Binder design against a VOC family protein

The surface this binder covers combines methionine and phenylalanine side chains on beta strands, backbone groups open to hydrogen bonding, and flanking loops of aromatic and polar residues. It belongs to a VOC family protein from the Bacteroidota/Chlorobiota group. All structures and binding effects here are computed, and none has been tested by experiment.

Target sequence, possibly one domain of the protein: MANVINWFEIPVNDMKRAAKFYGEIFNTELTIMSMGPHEMAFLPADDQESVSGSLCSGPDYMPSSEGTLIYLNANPDLNVMLKRVSDAGGVVMLPKRQITPEYGYMAIFLDSEGNKVALHSME

Starting minibinder, 72 residues: GLNAAEFSAVPMALKPIHFAFERARRGGRAPGLLRAFRRAVRRQRAEIRDVFSPEQREYFEQGIRQLAELLQ

At the start, the binder's first helix lies across target Met35, Met40 and Phe42 and reaches the loop around target Gln48. Its third helix follows target Met33 through Gly36. Every swap below is in the binder, and each mutant is built on and compared with the best design so far.

Swapping valine 10 to isoleucine, glutamate 22 to tyrosine, glutamine 66 to tyrosine and leucine 67 to valine gives a large predicted loss. Beforehand, binder Gln66 and Leu67 rest against target Met33, and Gln66 hydrogen-bonds to the target's Ser34 backbone. A rigid tyrosine may fit poorly there, but the mutant cannot be placed reliably, so the cause stays open.

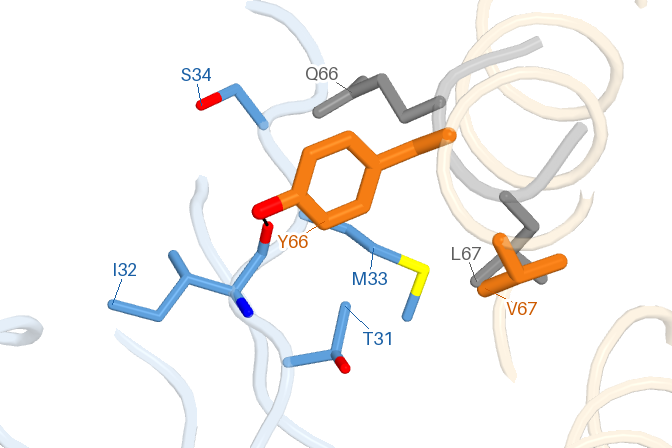
Glutamine 66 to tyrosine and leucine 67 to valine, with old side chains gray, new ones orange, and target residues, including Met33 and Ser34, blue. Throughout, dashed lines are the polar contacts of just the one model drawn; some don't hold up in repeat predictions, and the text doesn't count them.

With phenylalanine 7 to leucine, proline 11 to alanine, lysine 15 to arginine and glutamine 66 to serine, computed binding goes up. Binder Arg15 keeps lysine's hydrogen bonds to the target backbone at Gln48 and Ser50, drops the one to Ser52, and adds packing against target Trp7 and Gln48. Its flat guanidinium group plausibly suits this mix of rings and backbone oxygens. Binder Ala11 still touches target Met40 and may steady the helix, while binder Ser66 preserves glutamine's contacts. Binder Ser8 loses its hydrogen bonds to target Glu9 and Tyr61. No swap can be credited alone, and all four carry forward.

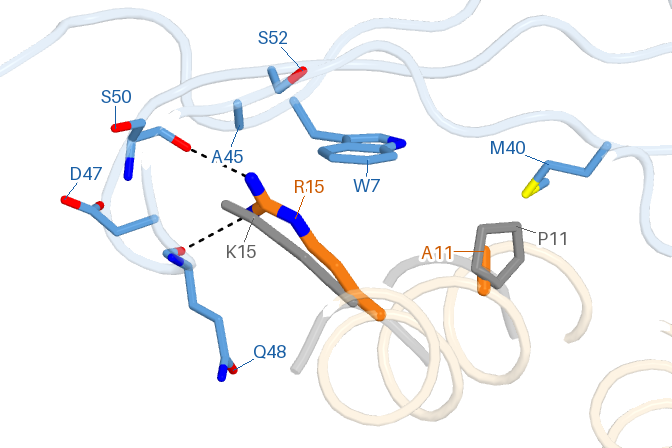
Lysine 15 to arginine and proline 11 to alanine, with target Trp7, Met40, Gln48 and Ser50.

Changing leucine 7 to isoleucine, leucine 14 to proline, arginine 15 to methionine and arginine 25 to glycine makes the modelled interface deteriorate sharply. No dependable bound structure emerges. Methionine cannot reproduce the hydrogen bonds of binder Arg15, and glycine cannot keep the salt bridge to target Glu29. Proline may also distort the helix where it meets target Met35 and Phe42.

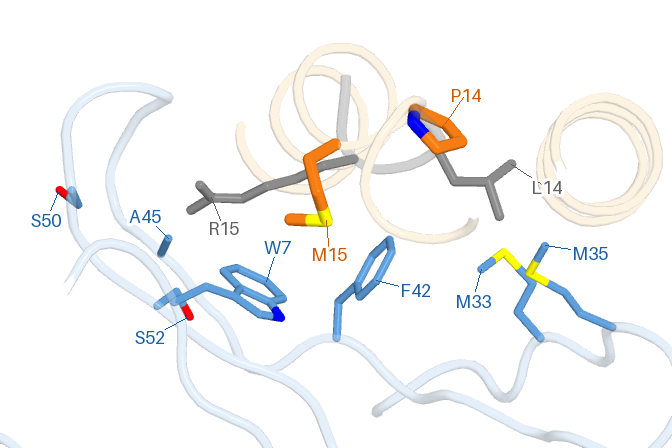
Arginine 15 to methionine and leucine 14 to proline, with target Trp7, Met35 and Phe42.

Alanine 11 to arginine, leucine 14 to tyrosine, glutamate 22 to serine and glycine 63 to valine together bring a large predicted loss. In the parent, binder Ala11 sits against target Met40, and binder Gly63 shares a backbone hydrogen bond with target Ser34. Larger side chains probably crowd these close approaches, though the mutant's placement is uncertain.

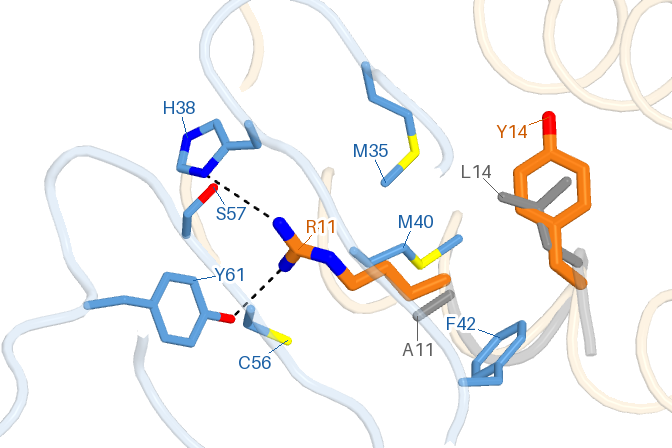
Alanine 11 to arginine and leucine 14 to tyrosine, with target Met35, Met40 and Phe42.

Methionine 12 to arginine and histidine 18 to tryptophan together bring a predicted gain. Binder Met12 leans on target Trp7, whereas Arg12 has no lasting target contact. Binder Trp18 meets target Phe42 as histidine does, and its broader ring may cover that hydrophobic surface better, although the pair is not tested separately. Both swaps join the best design so far.

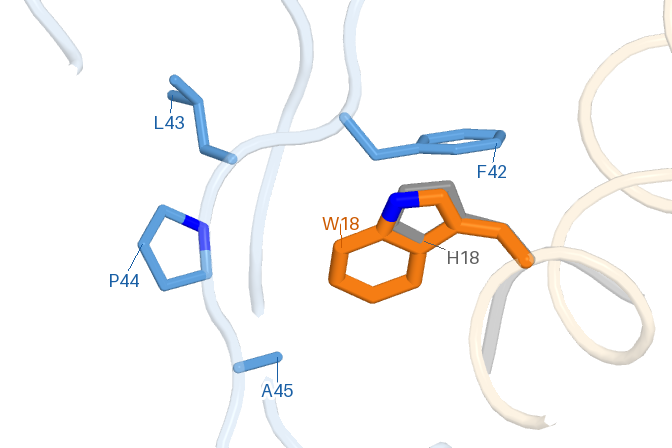
Histidine 18 to tryptophan, with target Phe42 through Ala45.

After arginine 15 to phenylalanine, proline 16 to leucine, phenylalanine 19 to asparagine and leucine 67 to tryptophan, computed binding goes down steeply. The first three replace residues that hold the target's Gln48 loop, and the fourth adds bulk near target Thr31 and Met33. Either region could be responsible, since the mutant has no convincing bound arrangement.

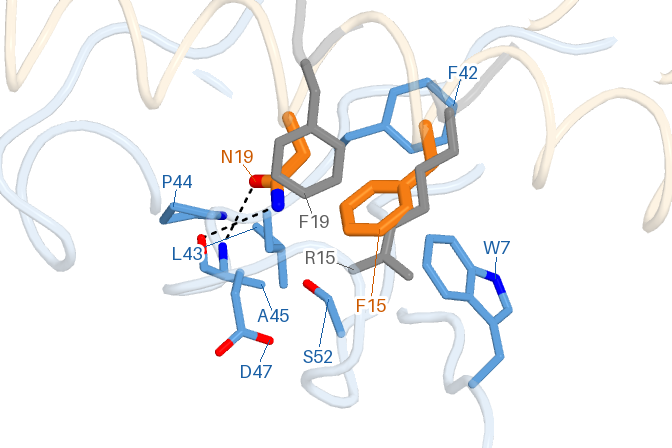
Arginine 15 to phenylalanine and phenylalanine 19 to asparagine, with target Trp7, Phe42, Ala45 and Asp47.

The mutant carrying leucine 7 to glutamine and arginine 15 to serine shows a large predicted loss. Its position on the target is unresolved. Serine is probably too short to reach the target backbone at Gln48 and Ser50, while glutamine puts a polar group where leucine lies against target His38 and Tyr61.

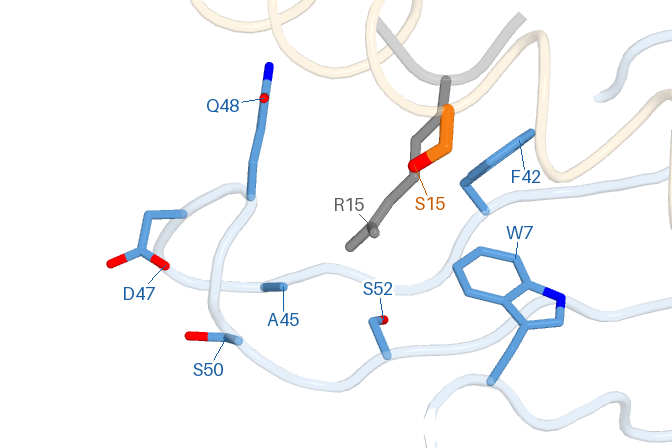
Arginine 15 to serine, with target Trp7, Phe42, Gln48 and Ser50.

With leucine 7 to glutamate, valine 10 to threonine, glutamate 22 to lysine and arginine 26 to glutamate, the modelled interface deteriorates greatly. Binder Glu7 still touches target His38 and Tyr61 and joins binder Thr10 against target Met35, but partly burying a charge there may be costly. Hydrogen bonds from binder position 26 to target Thr28 and from binder Gly63 to target Ser34 disappear.

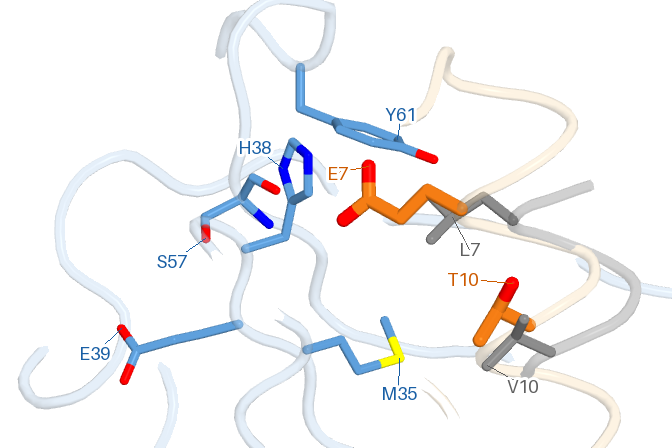
Leucine 7 to glutamate and valine 10 to threonine, with target Met35, His38 and Tyr61.

Valine 10 to alanine plus arginine 15 to glycine sends computed binding far down. The mutant yields no trustworthy complex. Binder Val10 only grazes target Met35, so the likelier cause is removing arginine's packing and hydrogen bonds, perhaps compounded by glycine loosening the helix.

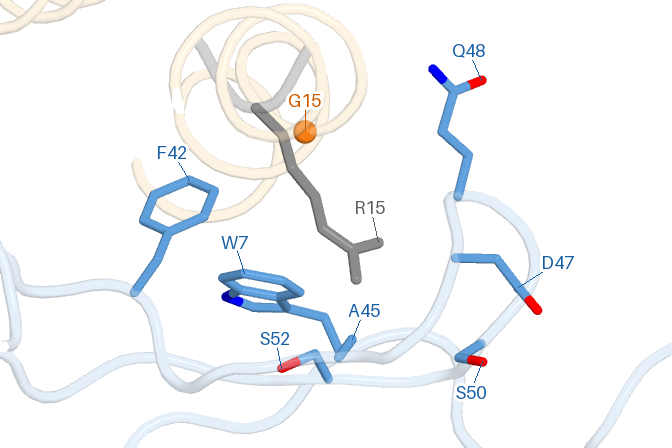
Arginine 15 to glycine, with target Trp7, Phe42, Gln48 and Ser50.

Combining alanine 11 to asparagine, tryptophan 18 to valine, tyrosine 59 to phenylalanine and leucine 67 to valine produces a large predicted loss. The new residues keep most of the old partners, although binder Val67 no longer reaches target Thr31. Binder Arg15 loses its hydrogen bond to target Gln48, binder Pro16 leaves that same residue, and binder Phe19 leaves target Ala45. This suggests a looser hold on the loop.

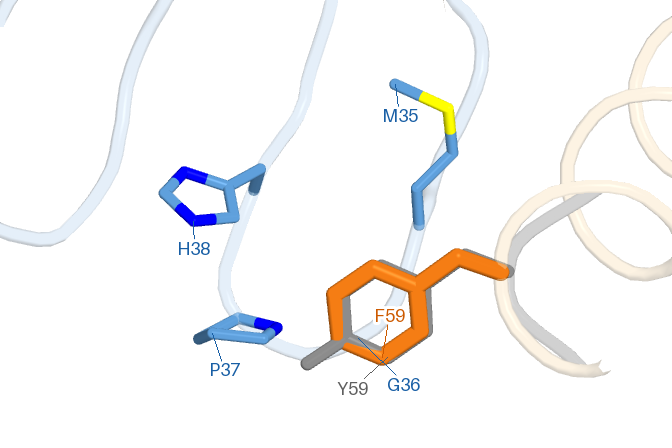
Tyrosine 59 to phenylalanine, with target Met35, Gly36 and Pro37.

On swapping leucine 7 to methionine, alanine 11 to aspartate, glutamine 62 to arginine and leucine 67 to phenylalanine, the modelled interface deteriorates severely. Aspartate would press a charge against target Met40, and the hydrogen bond from binder Gln62 to the target's Gly36 backbone may be lost. Both are inferences from the parent, as the mutant has no reliable placement.

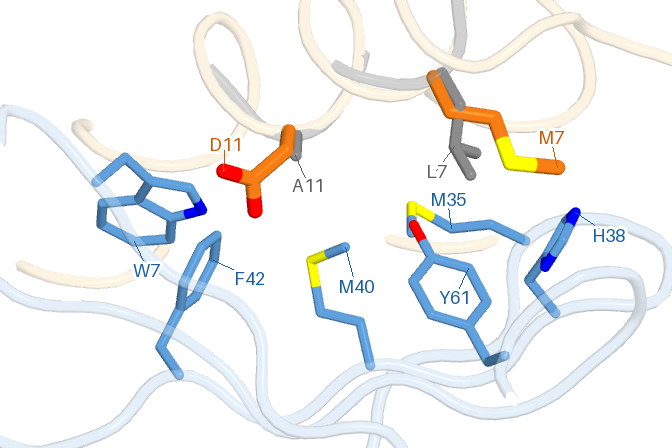
Leucine 7 to methionine and alanine 11 to aspartate, overlaid on the earlier design's pose, with target His38, Met40 and Tyr61.

Arginine 15 to phenylalanine, glutamate 47 to leucine, glutamine 62 to glutamate and serine 66 to glutamine take computed binding down sharply. Binder Phe15 retains packing against target Trp7 and Phe42 but makes no hydrogen bonds to the loop. Binder positions 62 and 63 also lose their bonds to target Gly36 and Ser34, so missing backbone bonds are a plausible cause. Binder position 47 has no steady target contact in either form.

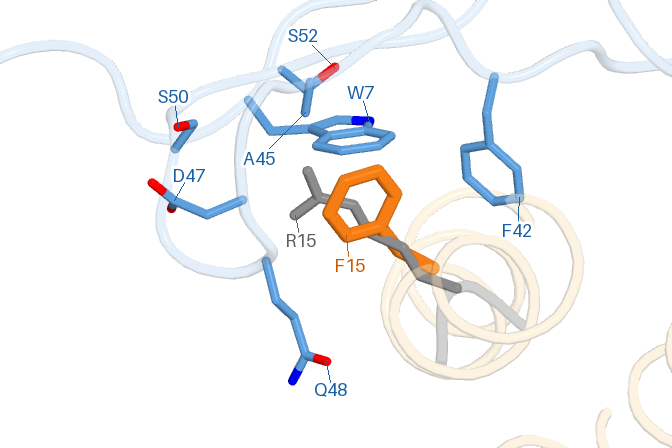
Arginine 15 to phenylalanine, with target Trp7, Phe42, Gln48 and Ser52.

Pairing phenylalanine 19 to valine with glutamine 62 to glutamate results in a predicted loss. Here binder Glu62 keeps the bond to target Gly36 and adds contact with target Ser34 and Met35. Binder Val19 reaches target Gln48 but gives up Ala45 and Asp47. Reduced loop coverage may explain the result, though the new charge could contribute.

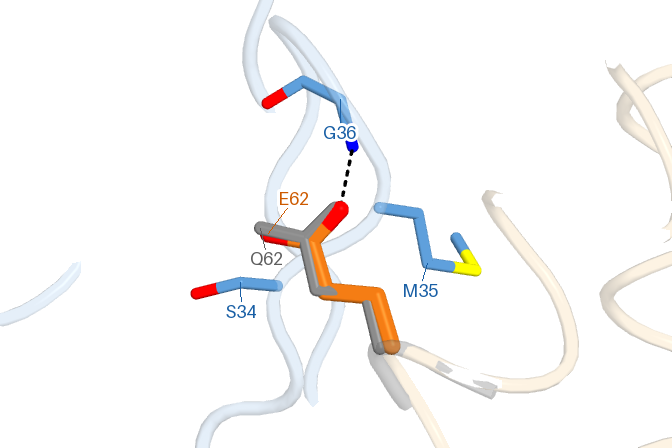
Glutamine 62 to glutamate, with target Ser34, Met35 and Gly36.

For leucine 7 to methionine, alanine 11 to proline, leucine 14 to lysine and serine 66 to arginine, the predicted loss is large. How this mutant would sit is unclear. Lysine brings a charge to the spot where binder Leu14 covers target Met35 and Phe42, a likely mismatch. Binder Pro11 also occurs in the starting design, so it does not by itself rule out a modelled complex.

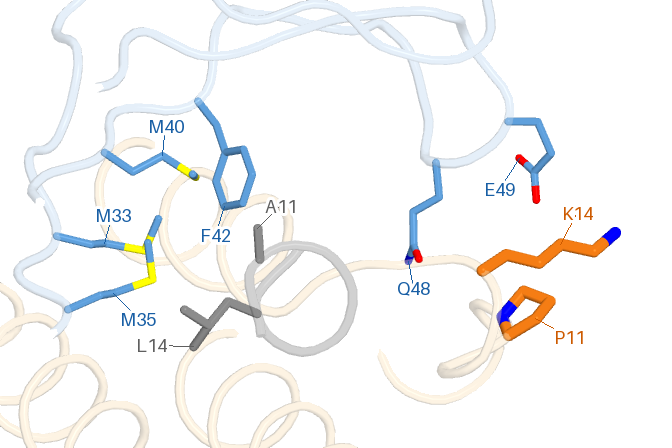
Leucine 14 to lysine and alanine 11 to proline, overlaid on the earlier design's pose, with target Met35, Met40 and Phe42.

With leucine 14 to asparagine, proline 16 to isoleucine, phenylalanine 19 to tryptophan and phenylalanine 21 to methionine, computed binding goes far down. No well-defined complex results. Asparagine is probably a poor partner for target Met35 and Phe42, and the other swaps could disturb packing at target Thr31 and the Gln48 loop.

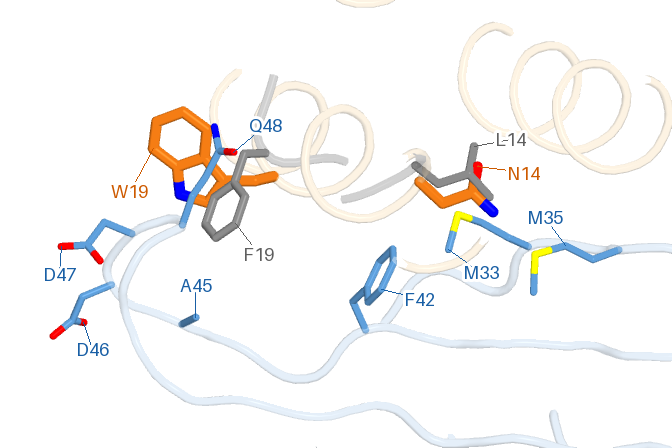
Phenylalanine 19 to tryptophan and leucine 14 to asparagine, with target Met35, Phe42, Asp47 and Gln48.

Valine 10 to alanine, leucine 14 to isoleucine, arginine 26 to serine and tyrosine 59 to phenylalanine cause the modelled interface to deteriorate greatly. Binder Ala10 and Ile14 both miss target Met35, binder Ser26 makes no bond to target Thr28, and binder Phe59 trades target Gly36 and Pro37 for Met40. The backbone bond of binder Gly63 also goes. Several modest changes in shape seem to add up.

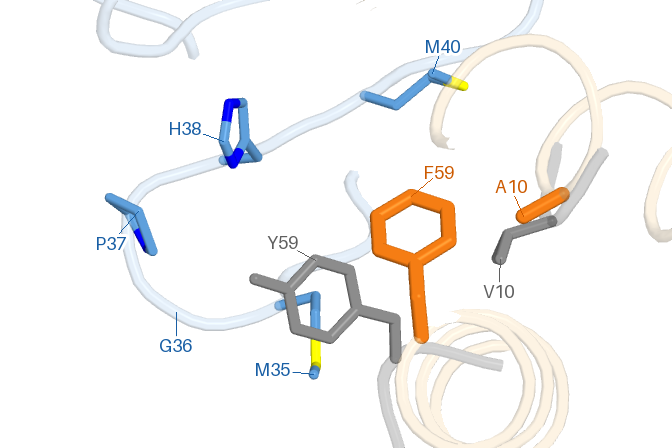
Tyrosine 59 to phenylalanine and valine 10 to alanine, with target Met35, Gly36, Pro37 and Met40.

Swapping tryptophan 18 to methionine and phenylalanine 19 to asparagine gives a large predicted loss. Binder Met18 touches target Thr31 and Met33 as well as Phe42, but binder Asn19 lets go of the loop. Hydrogen bonds from binder Arg15 to target Gln48 and binder Gly63 to target Ser34 vanish too. Methionine's extra contacts apparently cannot compensate.

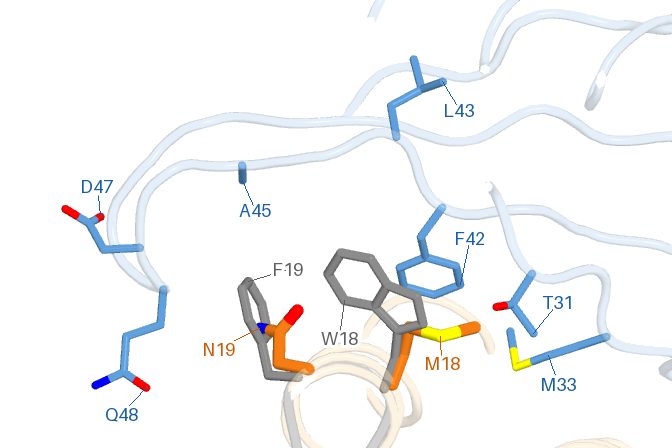
Tryptophan 18 to methionine and phenylalanine 19 to asparagine, with target Met33, Phe42, Ala45 and Gln48.

With leucine 7 to phenylalanine and arginine 15 to phenylalanine, computed binding goes down. Both rings find extra partners: target Met35 and Met40 for binder Phe7, and target Ala45, Gln48 and Ser52 for binder Phe15. However, arginine's hydrogen bonds are gone, as are those from binder Gly63 and Ser66 to target Ser34. Broader packing seems an incomplete substitute for these bonds.

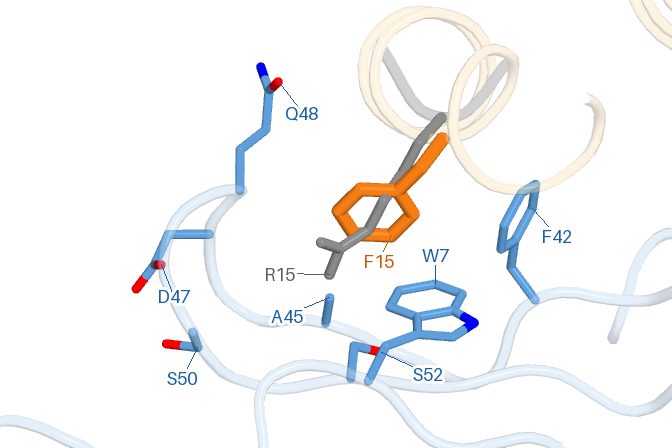
Arginine 15 to phenylalanine, with target Trp7, Phe42, Ala45, Gln48 and Ser52.

The best design overall carries phenylalanine 7 to leucine, proline 11 to alanine, methionine 12 to arginine, lysine 15 to arginine, histidine 18 to tryptophan and glutamine 66 to serine. It shows a large predicted gain over the start, and its interface is modelled with confidence.

Final sequence: GLNAAELSAVARALRPIWFAFERARRGGRAPGLLRAFRRAVRRQRAEIRDVFSPEQREYFEQGIRSLAELLQ

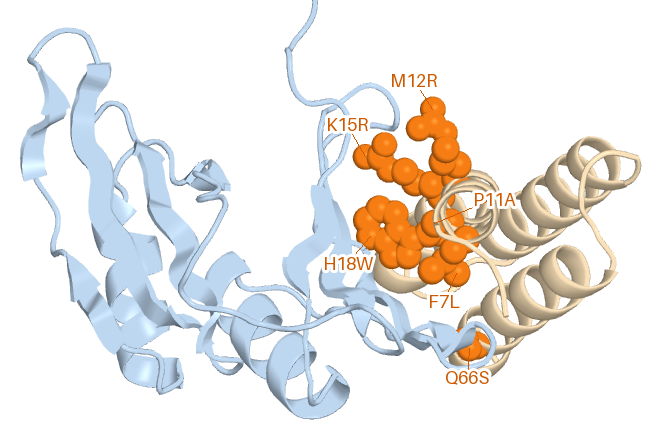
The whole final complex, with the target pale blue, the binder pale orange, and side chains that differ from the start as orange spheres.

The predictions favor a binder that covers the target's hydrophobic strands and hydrogen-bonds to the backbone on either side, though each preference is inferred from swaps made in groups. On the binder's first helix, that means nonpolar Leu7 against target His38 and Tyr61, small Ala11 against target Met40, Leu14 across target Met35 and Phe42, and a broad ring, Trp18, on target Phe42. The target's Gln48 loop is best served by binder Arg15, which combines packing with hydrogen bonding, and by aromatic Phe19. At the edge, binder Arg25 and Arg26 pair with target Glu29 and Thr28.

On the binder's third helix, the predictions favor Gln62, Gly63 and Ser66 bonding to the target backbone at Gly36 and Ser34, flanked by packing from binder Tyr59 and Leu67. They disfavor charged or polar residues at binder positions 7, 11 and 14, proline at 14, added bulk at 63, smaller nonaromatic residues at 18 and 19, and any side chain at 15 that cannot hydrogen-bond to the target's loop.